How does a nanobody grip a site where greasy side chains, acidic groups and exposed backbone lie side by side? Hydrophobic surface favors burial, while polar groups that give up their water need new partners. The target that poses this problem is a type II secretion system GspF domain-containing protein from Lentilactobacillus, possibly just one domain of it. All structures here are modeled, so every effect on binding is a prediction and not a measurement.

Target sequence: MATQAEFFNTLANLLKSGFSLTAALKFMAETDNHLKKGVVQIMKSLETGSDFSRAVRPLIDTQAYYQLMIAETHGSLKMFYGS

Starting nanobody: EVQLVESGGGLVQPGGSLRLSCAASGRTFSDYNMAWFRQAPGQEREFVAGIRAIGGTPLYADSVRGRFTNSRDNSKNTLYLQMNSLRAEDTAVYYCAALSLFLGSRIRNPEYYDYWGQGTLVTVSS

The predicted pose of the binder on its target:
């Protein structure tokens, strides 16, 4: 989906620019564009203790969701770097 | 990579108080859920208190709720545990640990933590 790709591309660019993950998400939640509403919900979900895969579920397809869940289940995000 | 160093342990009488600190160094302290675990001799490490990266929501084991207060100061890269009304059963080595933001549902489970401090000994005895 275009929204999924745009979310991850925007996030990746912010991280590459030196933002922490938390700072990047906060910046995206404060930016008035089509991603804002989804990112605000992601941050609420993370605040209540959801894993990242669960938090981003509304924005991603089933394949991406399972890839994230598998990475999370291994107790390390090293396995996720391949995507 | 995150390096964690605990301090503030010591000997205290029952009913007393101690404040533990955990100094973090390395990148992106703000991206970690942080927790305190403890281990008494012959026991497994047990969850004591956690504090989430986003929103700063504290969590506590039932055995310490109401007596311990967990907090973090991201500007100083420091995690704190205020321990009040200490009991003999609180005697343990206390460890600071960092968990990826990605794994918030695992905050109580020590096997998912990648970064651990060396521990600080708390002894509660008269």
């Amino acid at each position: 989906m275009a929204t999924q790709a745009e979310f991850f591309n925007t996030l990746a660019n912010l991280l590459k620019s030196g933002f922490s993950l938390t700072a990047a998400l906060k910046f995206m939640a404060e930016t008035d564009n089509h991603l804002k509403k989804g990112v605000v919900q992601i941050m609420k979900s993370l605040e209540t203790g959801s894993d990242f895969s669960r938090a981003v579920r509304p924005l991603i397809d089933t394949q991406a969701y399972y890839q994230l869940m598998i990475a999370e289940t291994h107790g390390s995000l090293k396995m996720f770097y391949g995507s | 990579e995150v390096q964690l160093v605990e301090s503030g342990g010591g000997l205290v009488q029952p009913g007393g108080s101690l404040r533990l600190s955990c100094a973090a160094s390395g990148r992106t302290f703000s991206d970690y859920n942080m927790a305190w675990f403890r281990q008494a001799p012959g026991q497994e490490r047990e969850f004591v208190a956690g504090i989430r990266a986003i929103g700063g929501t504290p969590l506590y084991a039932d055995s310490v709720r109401g007596r311990f207060t967990n907090s973090r100061d991201n500007s100083k890269n420091t995690l704190y545990l205020q321990m009040n009304s200490l009991r003999a059963e609180d005697t343990a080595v206390y460890y600071c640990a960092a968990l990826s933001l990605f794994l918030g549902s695992r905050i109580r489970n020590p096997e998912y933590y990648d970064y651990w401090g060396q521990g600080t000994l708390v002894t509660v005895s008269s």

Numbering runs sequentially along each chain, without an antibody scheme. Every mutation is in the nanobody, and each design is built from and compared with the parent sequence, meaning the best one so far.

What do F102N and R106S do together? In CDR3, F102 packs against target L21, F52 and L77 and shares a backbone hydrogen bond with F52, while R106 forms a salt bridge with target D51.

Result: The design is predicted to bind far worse, and it finds no reliable pose. Polar asparagine probably suits the hydrophobic patch poorly, though the pair cannot be separated.

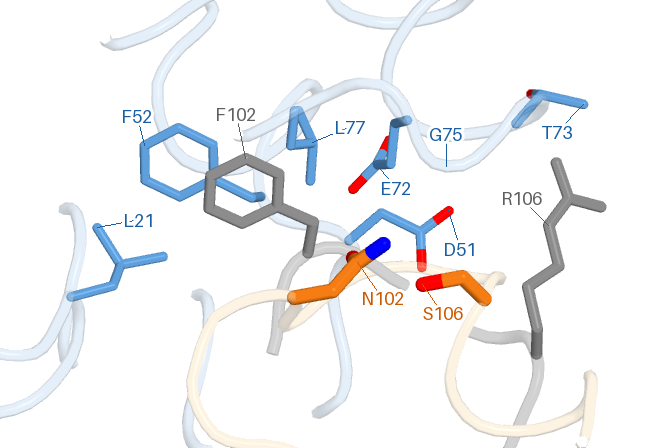
F102N and R106S near target L21, D51, F52 and L77, with old side chains in gray, new ones in orange and target residues in blue. Each close-up shows one of several predicted models, with close polar atoms joined by dashes; the text counts only contacts that most of the models share.

How does L101G fare with D114Y? Both are in CDR3, where L101 rests on target L21 and D114 makes no lasting contact.

Result: This pair underperforms in silico, and its placement is uncertain. Glycine removes a packing side chain and may loosen the loop, but the tyrosine could also contribute.

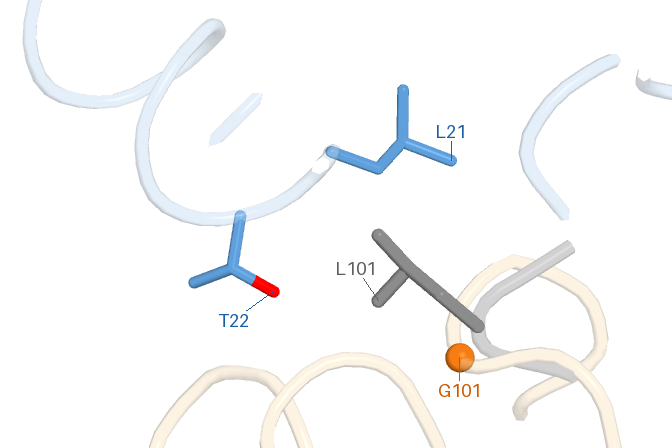
L101G beside target L21 and T22.

What happens with D31L? D31, in CDR1, lies against target S20 and L21, and hydrogen-bonds to the backbone of L21 and T22 and to the T22 side chain.

Result: By the model, the design is much less likely to bind, and no dependable pose emerges. Aspartate can accept hydrogen bonds from exposed amides at the start of a helix, whereas the similarly sized leucine cannot.

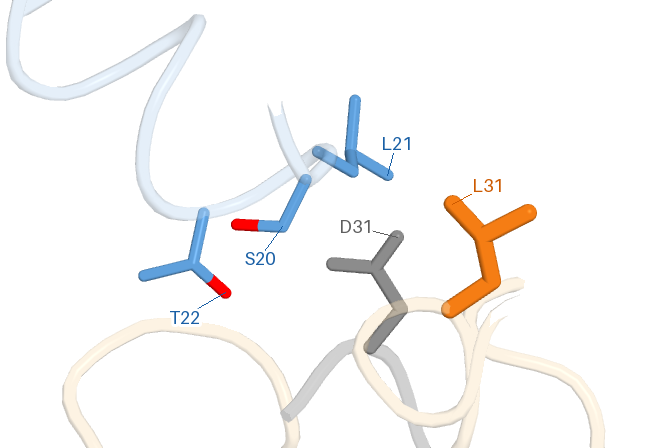
D31L beside target S20, L21 and T22.

And D31G, which removes the side chain facing target S20, L21 and T22?

Result: Predicted binding weakens greatly, again without a settled pose. Since both a greasy replacement and an empty space fare badly, the aspartate's hydrogen bonds are probably what matters.

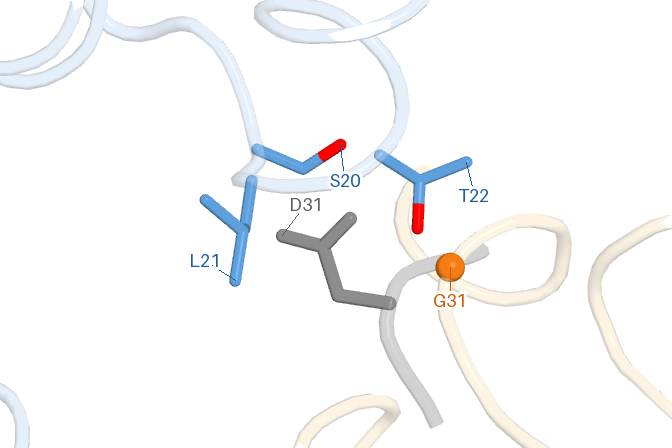
D31G with target S20, L21 and T22.

What about G104K with Y112L in CDR3? The G104 backbone hydrogen-bonds to target D51, and Y112 only grazes target E72 and T73.

Result: The design is predicted to bind worse and cannot be placed with confidence. Lysine might seem a match for an acidic neighbor, but the loop may need glycine's small size or backbone freedom. Y112L could share the blame.

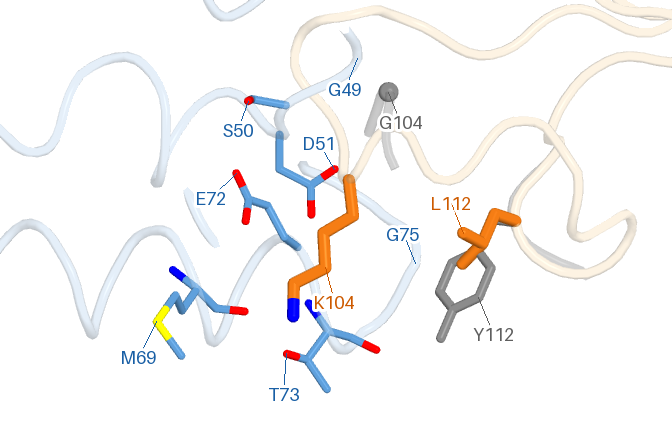
G104K and Y112L, laid onto the earlier design's pose, near target D51, E72 and T73.

What follows from I54M and L103N? I54, in CDR2, packs against target M43, L46 and E47, and L103, in CDR3, leans on target E72.

Result: The combination is less likely to bind, by the model, and its pose is unresolved. A more flexible methionine or a short, polar asparagine could each pack less well.

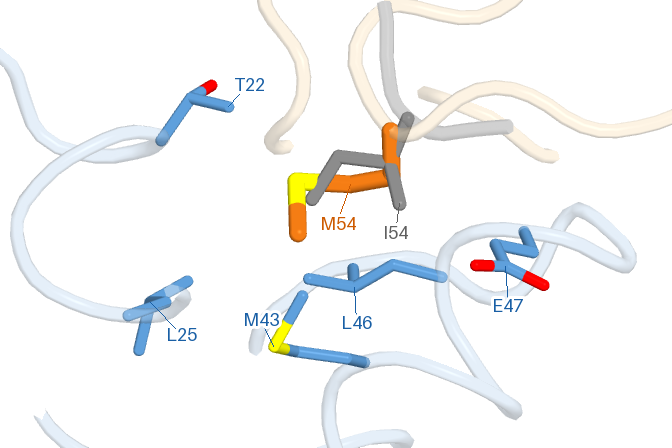
I54M near target M43, L46 and E47.

How does S105N compare? This CDR3 serine pairs its backbone with that of target G49, and hydrogen-bonds to target D51 through both backbone and side chain.

Result: It underperforms by a wide margin in silico, with no trustworthy pose. Asparagine is also polar, but its larger amide probably cannot reproduce the geometry of the small hydroxyl.

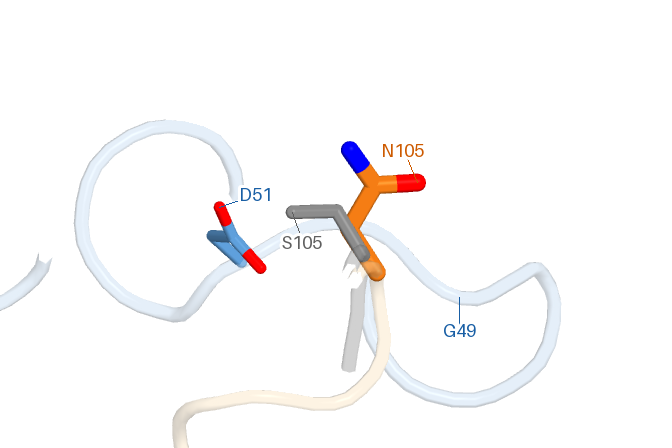
S105N with target G49 and D51.

What does F102L do? The phenylalanine sits against target L21, F52 and L77, with a backbone bond to F52.

Result: The mutation is predicted to strengthen binding, and it enters the parent sequence. L102 keeps those contacts and also reaches target Y81. A branched aliphatic side chain may settle into this patch more easily than a flat ring.

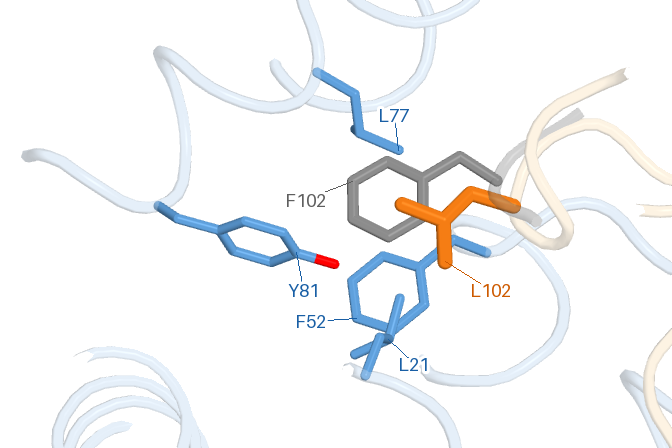
F102L among target L21, F52, L77 and Y81.

What is the effect of L103R, where leucine packs on target E72?

Result: The design outperforms the parent sequence in silico and replaces it. R103 hydrogen-bonds to the E72 backbone, with no salt bridge to its side chain, while the bridge between binder R106 and target D51 disappears. Arginine's reach and charge plausibly suit this acidic edge, and the R106 bridge appears dispensable.

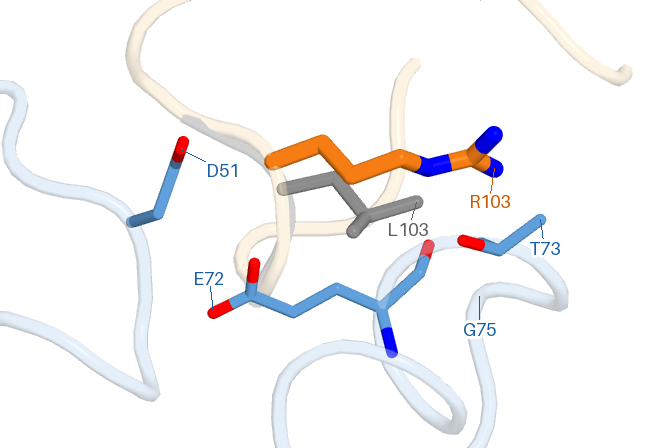
L103R near target D51, E72, T73 and G75.

How does I54Q behave in place of the isoleucine touching target M43, L46 and E47?

Result: It is predicted to bind much worse. Q54 gains a hydrogen bond to target T22 and still meets L46 and E47, but loses M43. The new bond apparently does not repay the loss of hydrophobic packing.

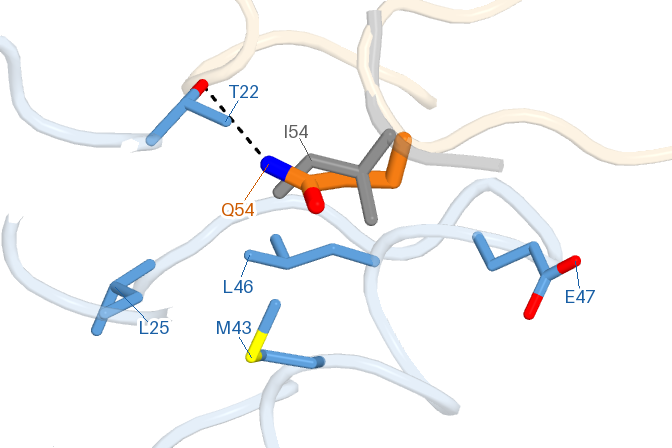
I54Q among target T22, M43, L46 and E47.

What happens when R103V replaces the arginine bonded to the backbone of target E72?

Result: The model makes this design less likely to bind. Valine packs on E72 but cannot donate a side-chain hydrogen bond, which probably accounts for the drop.

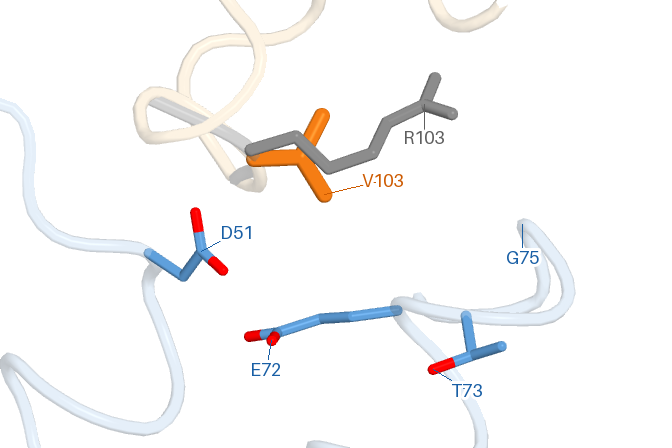
R103V near target E72, T73 and G75.

What about L102P? In the current parent sequence, L102 shares a backbone bond with target F52 and packs against F52, E72, G75, S76 and L77.

Result: The mutation is predicted to weaken binding sharply. Proline keeps the backbone bond and touches target L21, F52, E72 and L77, but leaves G75 and S76. Binder R52 loses target T48, and the R106 salt bridge returns. The rigid ring may distort the loop and fill the patch less well.

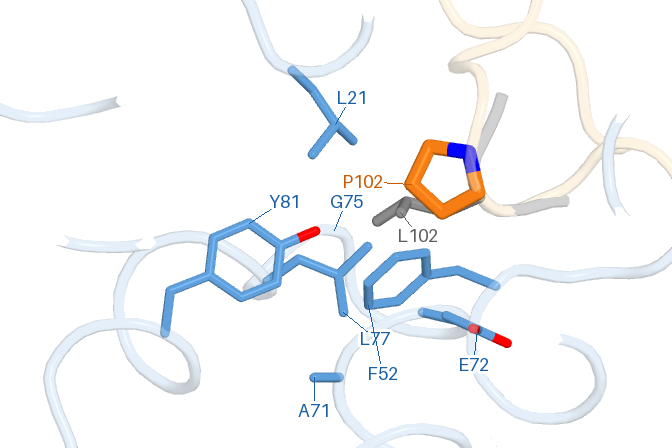
L102P among target L21, F52, E72, G75 and L77.

How does I54V compare, with a slightly smaller side chain facing target M43, L46 and E47?

Result: Predicted binding is essentially unchanged, and the parent sequence keeps isoleucine. Valine makes the same contacts, suggesting that a branched hydrophobic side chain is enough here.

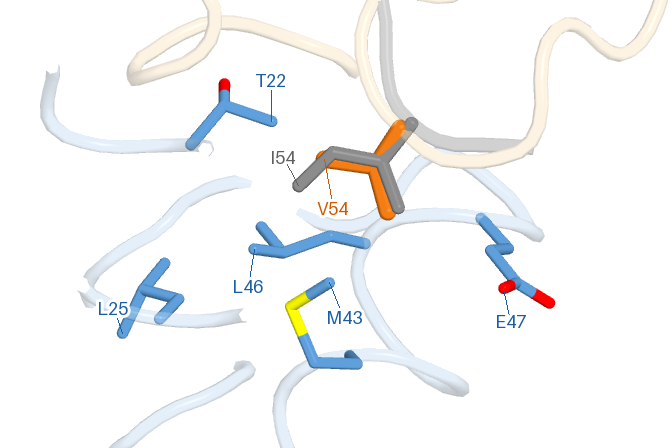
I54V beside target M43, L46 and E47.

What do G55S and R103Q do as a pair? G55, in CDR2, brushes target E47, and R103 bonds to the backbone of target E72.

Result: The design falls far below the parent sequence in silico, although S55 and Q103 keep those same contacts. Binder I54 loses target M43, L102 gains target L46 and Y81, and the R106 salt bridge reappears. The contacts do not readily explain so large a drop; the lost charge at 103 or a shifted CDR2 may be responsible.

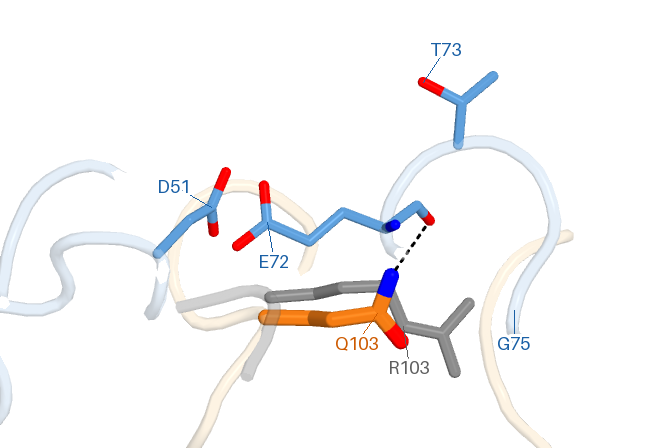
R103Q near target D51, E72, T73 and G75.

How do R27I and S30L fare in CDR1? R27 has no persistent target contact, and S30 hydrogen-bonds to target T22 through its backbone.

Result: This design is more likely to bind, by the model, and both mutations join the parent sequence. I27 makes no steady contact either, and L30 keeps the backbone bond. The contacts do not explain the gain, and neither mutation can be credited alone.

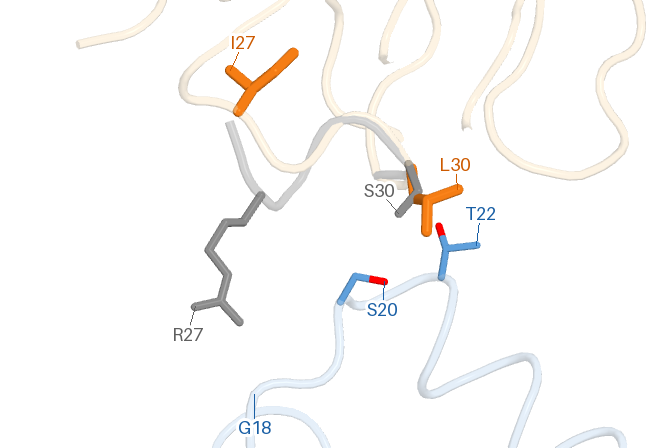
S30L and R27I near target G18, S20 and T22.

What follows from S100N with S105D in CDR3? S100 packs on target G75 and hydrogen-bonds to its backbone, while S105 bonds to target G49 and D51.

Result: The pair is predicted to bind far worse. N100 hardly reaches G75. D105 keeps the backbone bonds, packs on target S50 and D51 and gains a salt bridge with target R54, but puts its negative charge close to D51. That repulsion, the lost G75 bond or both likely outweigh the bridge.

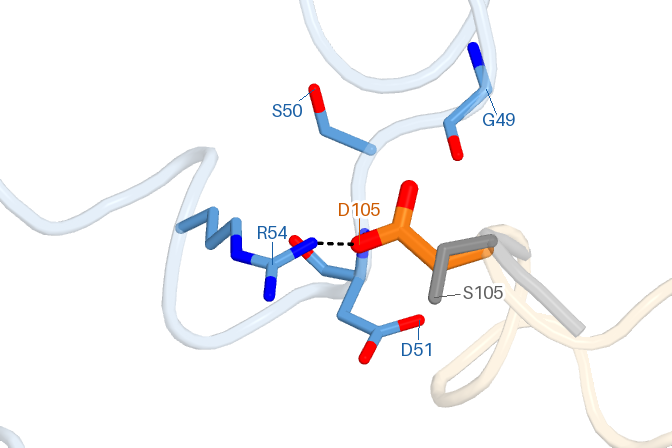
S105D among target G49, S50, D51 and R54.

What about L101P and G104L? L101 now packs against target L21 and L46, and the G104 backbone bonds to target D51.

Result: The design underperforms severely in silico and has no convincing pose. Proline restricts the backbone and leucine adds bulk where there was none, so either could disrupt CDR3.

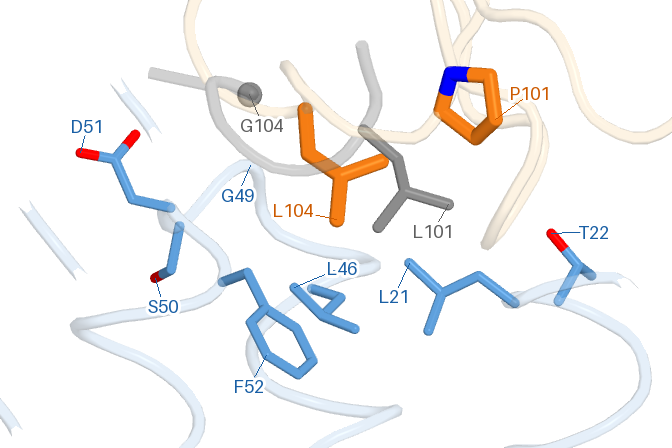
G104L and L101P near target L21, L46 and D51.

What does R103G do? The arginine both packs on target E72 and bonds to its backbone.

Result: A large loss of binding is predicted. G103 only skims target D51 and L77, binder S100 loses its hold on target G75, and L102 leaves target E72. The side chain at 103 may therefore help position its neighbors as well.

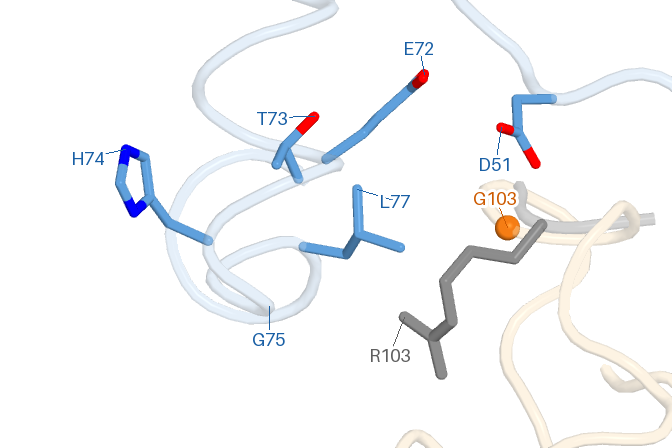
R103G near target D51, E72, G75 and L77.

The best design overall carries R27I, S30L, F102L and L103R. It is predicted to bind far better than the starting nanobody, and its interface is modeled with confidence.

Final nanobody: EVQLVESGGGLVQPGGSLRLSCAASGITFLDYNMAWFRQAPGQEREFVAGIRAIGGTPLYADSVRGRFTNSRDNSKNTLYLQMNSLRAEDTAVYYCAALSLLRGSRIRNPEYYDYWGQGTLVTVSS

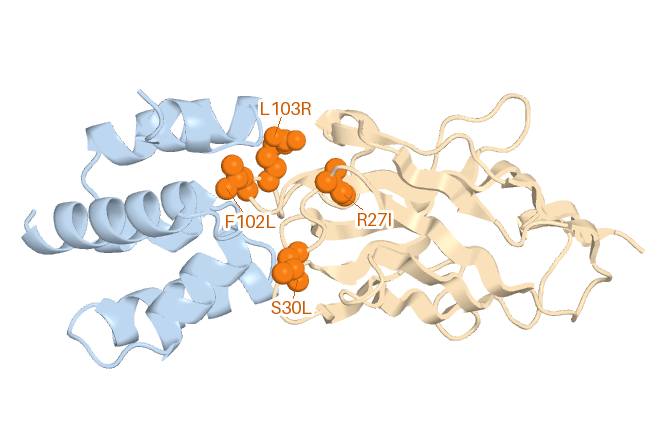
The whole final complex, with the target in pale blue, the binder in pale orange and side chains that differ from the start as orange spheres.

What does this target want from a binder? The predictions favor aspartate at binder position 31, bonding to the helix start at target L21 and T22, and isoleucine or valine at 54, against target M43 and L46. In CDR3 they favor leucine at 102, on the patch around target F52 and L77, arginine at 103, reaching the backbone of target E72, and serine at 105, beside target G49 and D51. Binder S100, L101 and G104 also look worth keeping, though they change only in paired mutations. I27 and L30 are favored together, for reasons that remain unclear.

The predictions argue against removing the carboxylate at binder position 31, putting polar side chains on the hydrophobic patches, enlarging 105 or placing an acid there, and introducing proline or glycine at the CDR3 packing positions. An added hydrogen bond or salt bridge is not enough to raise predicted binding if the surrounding fit suffers.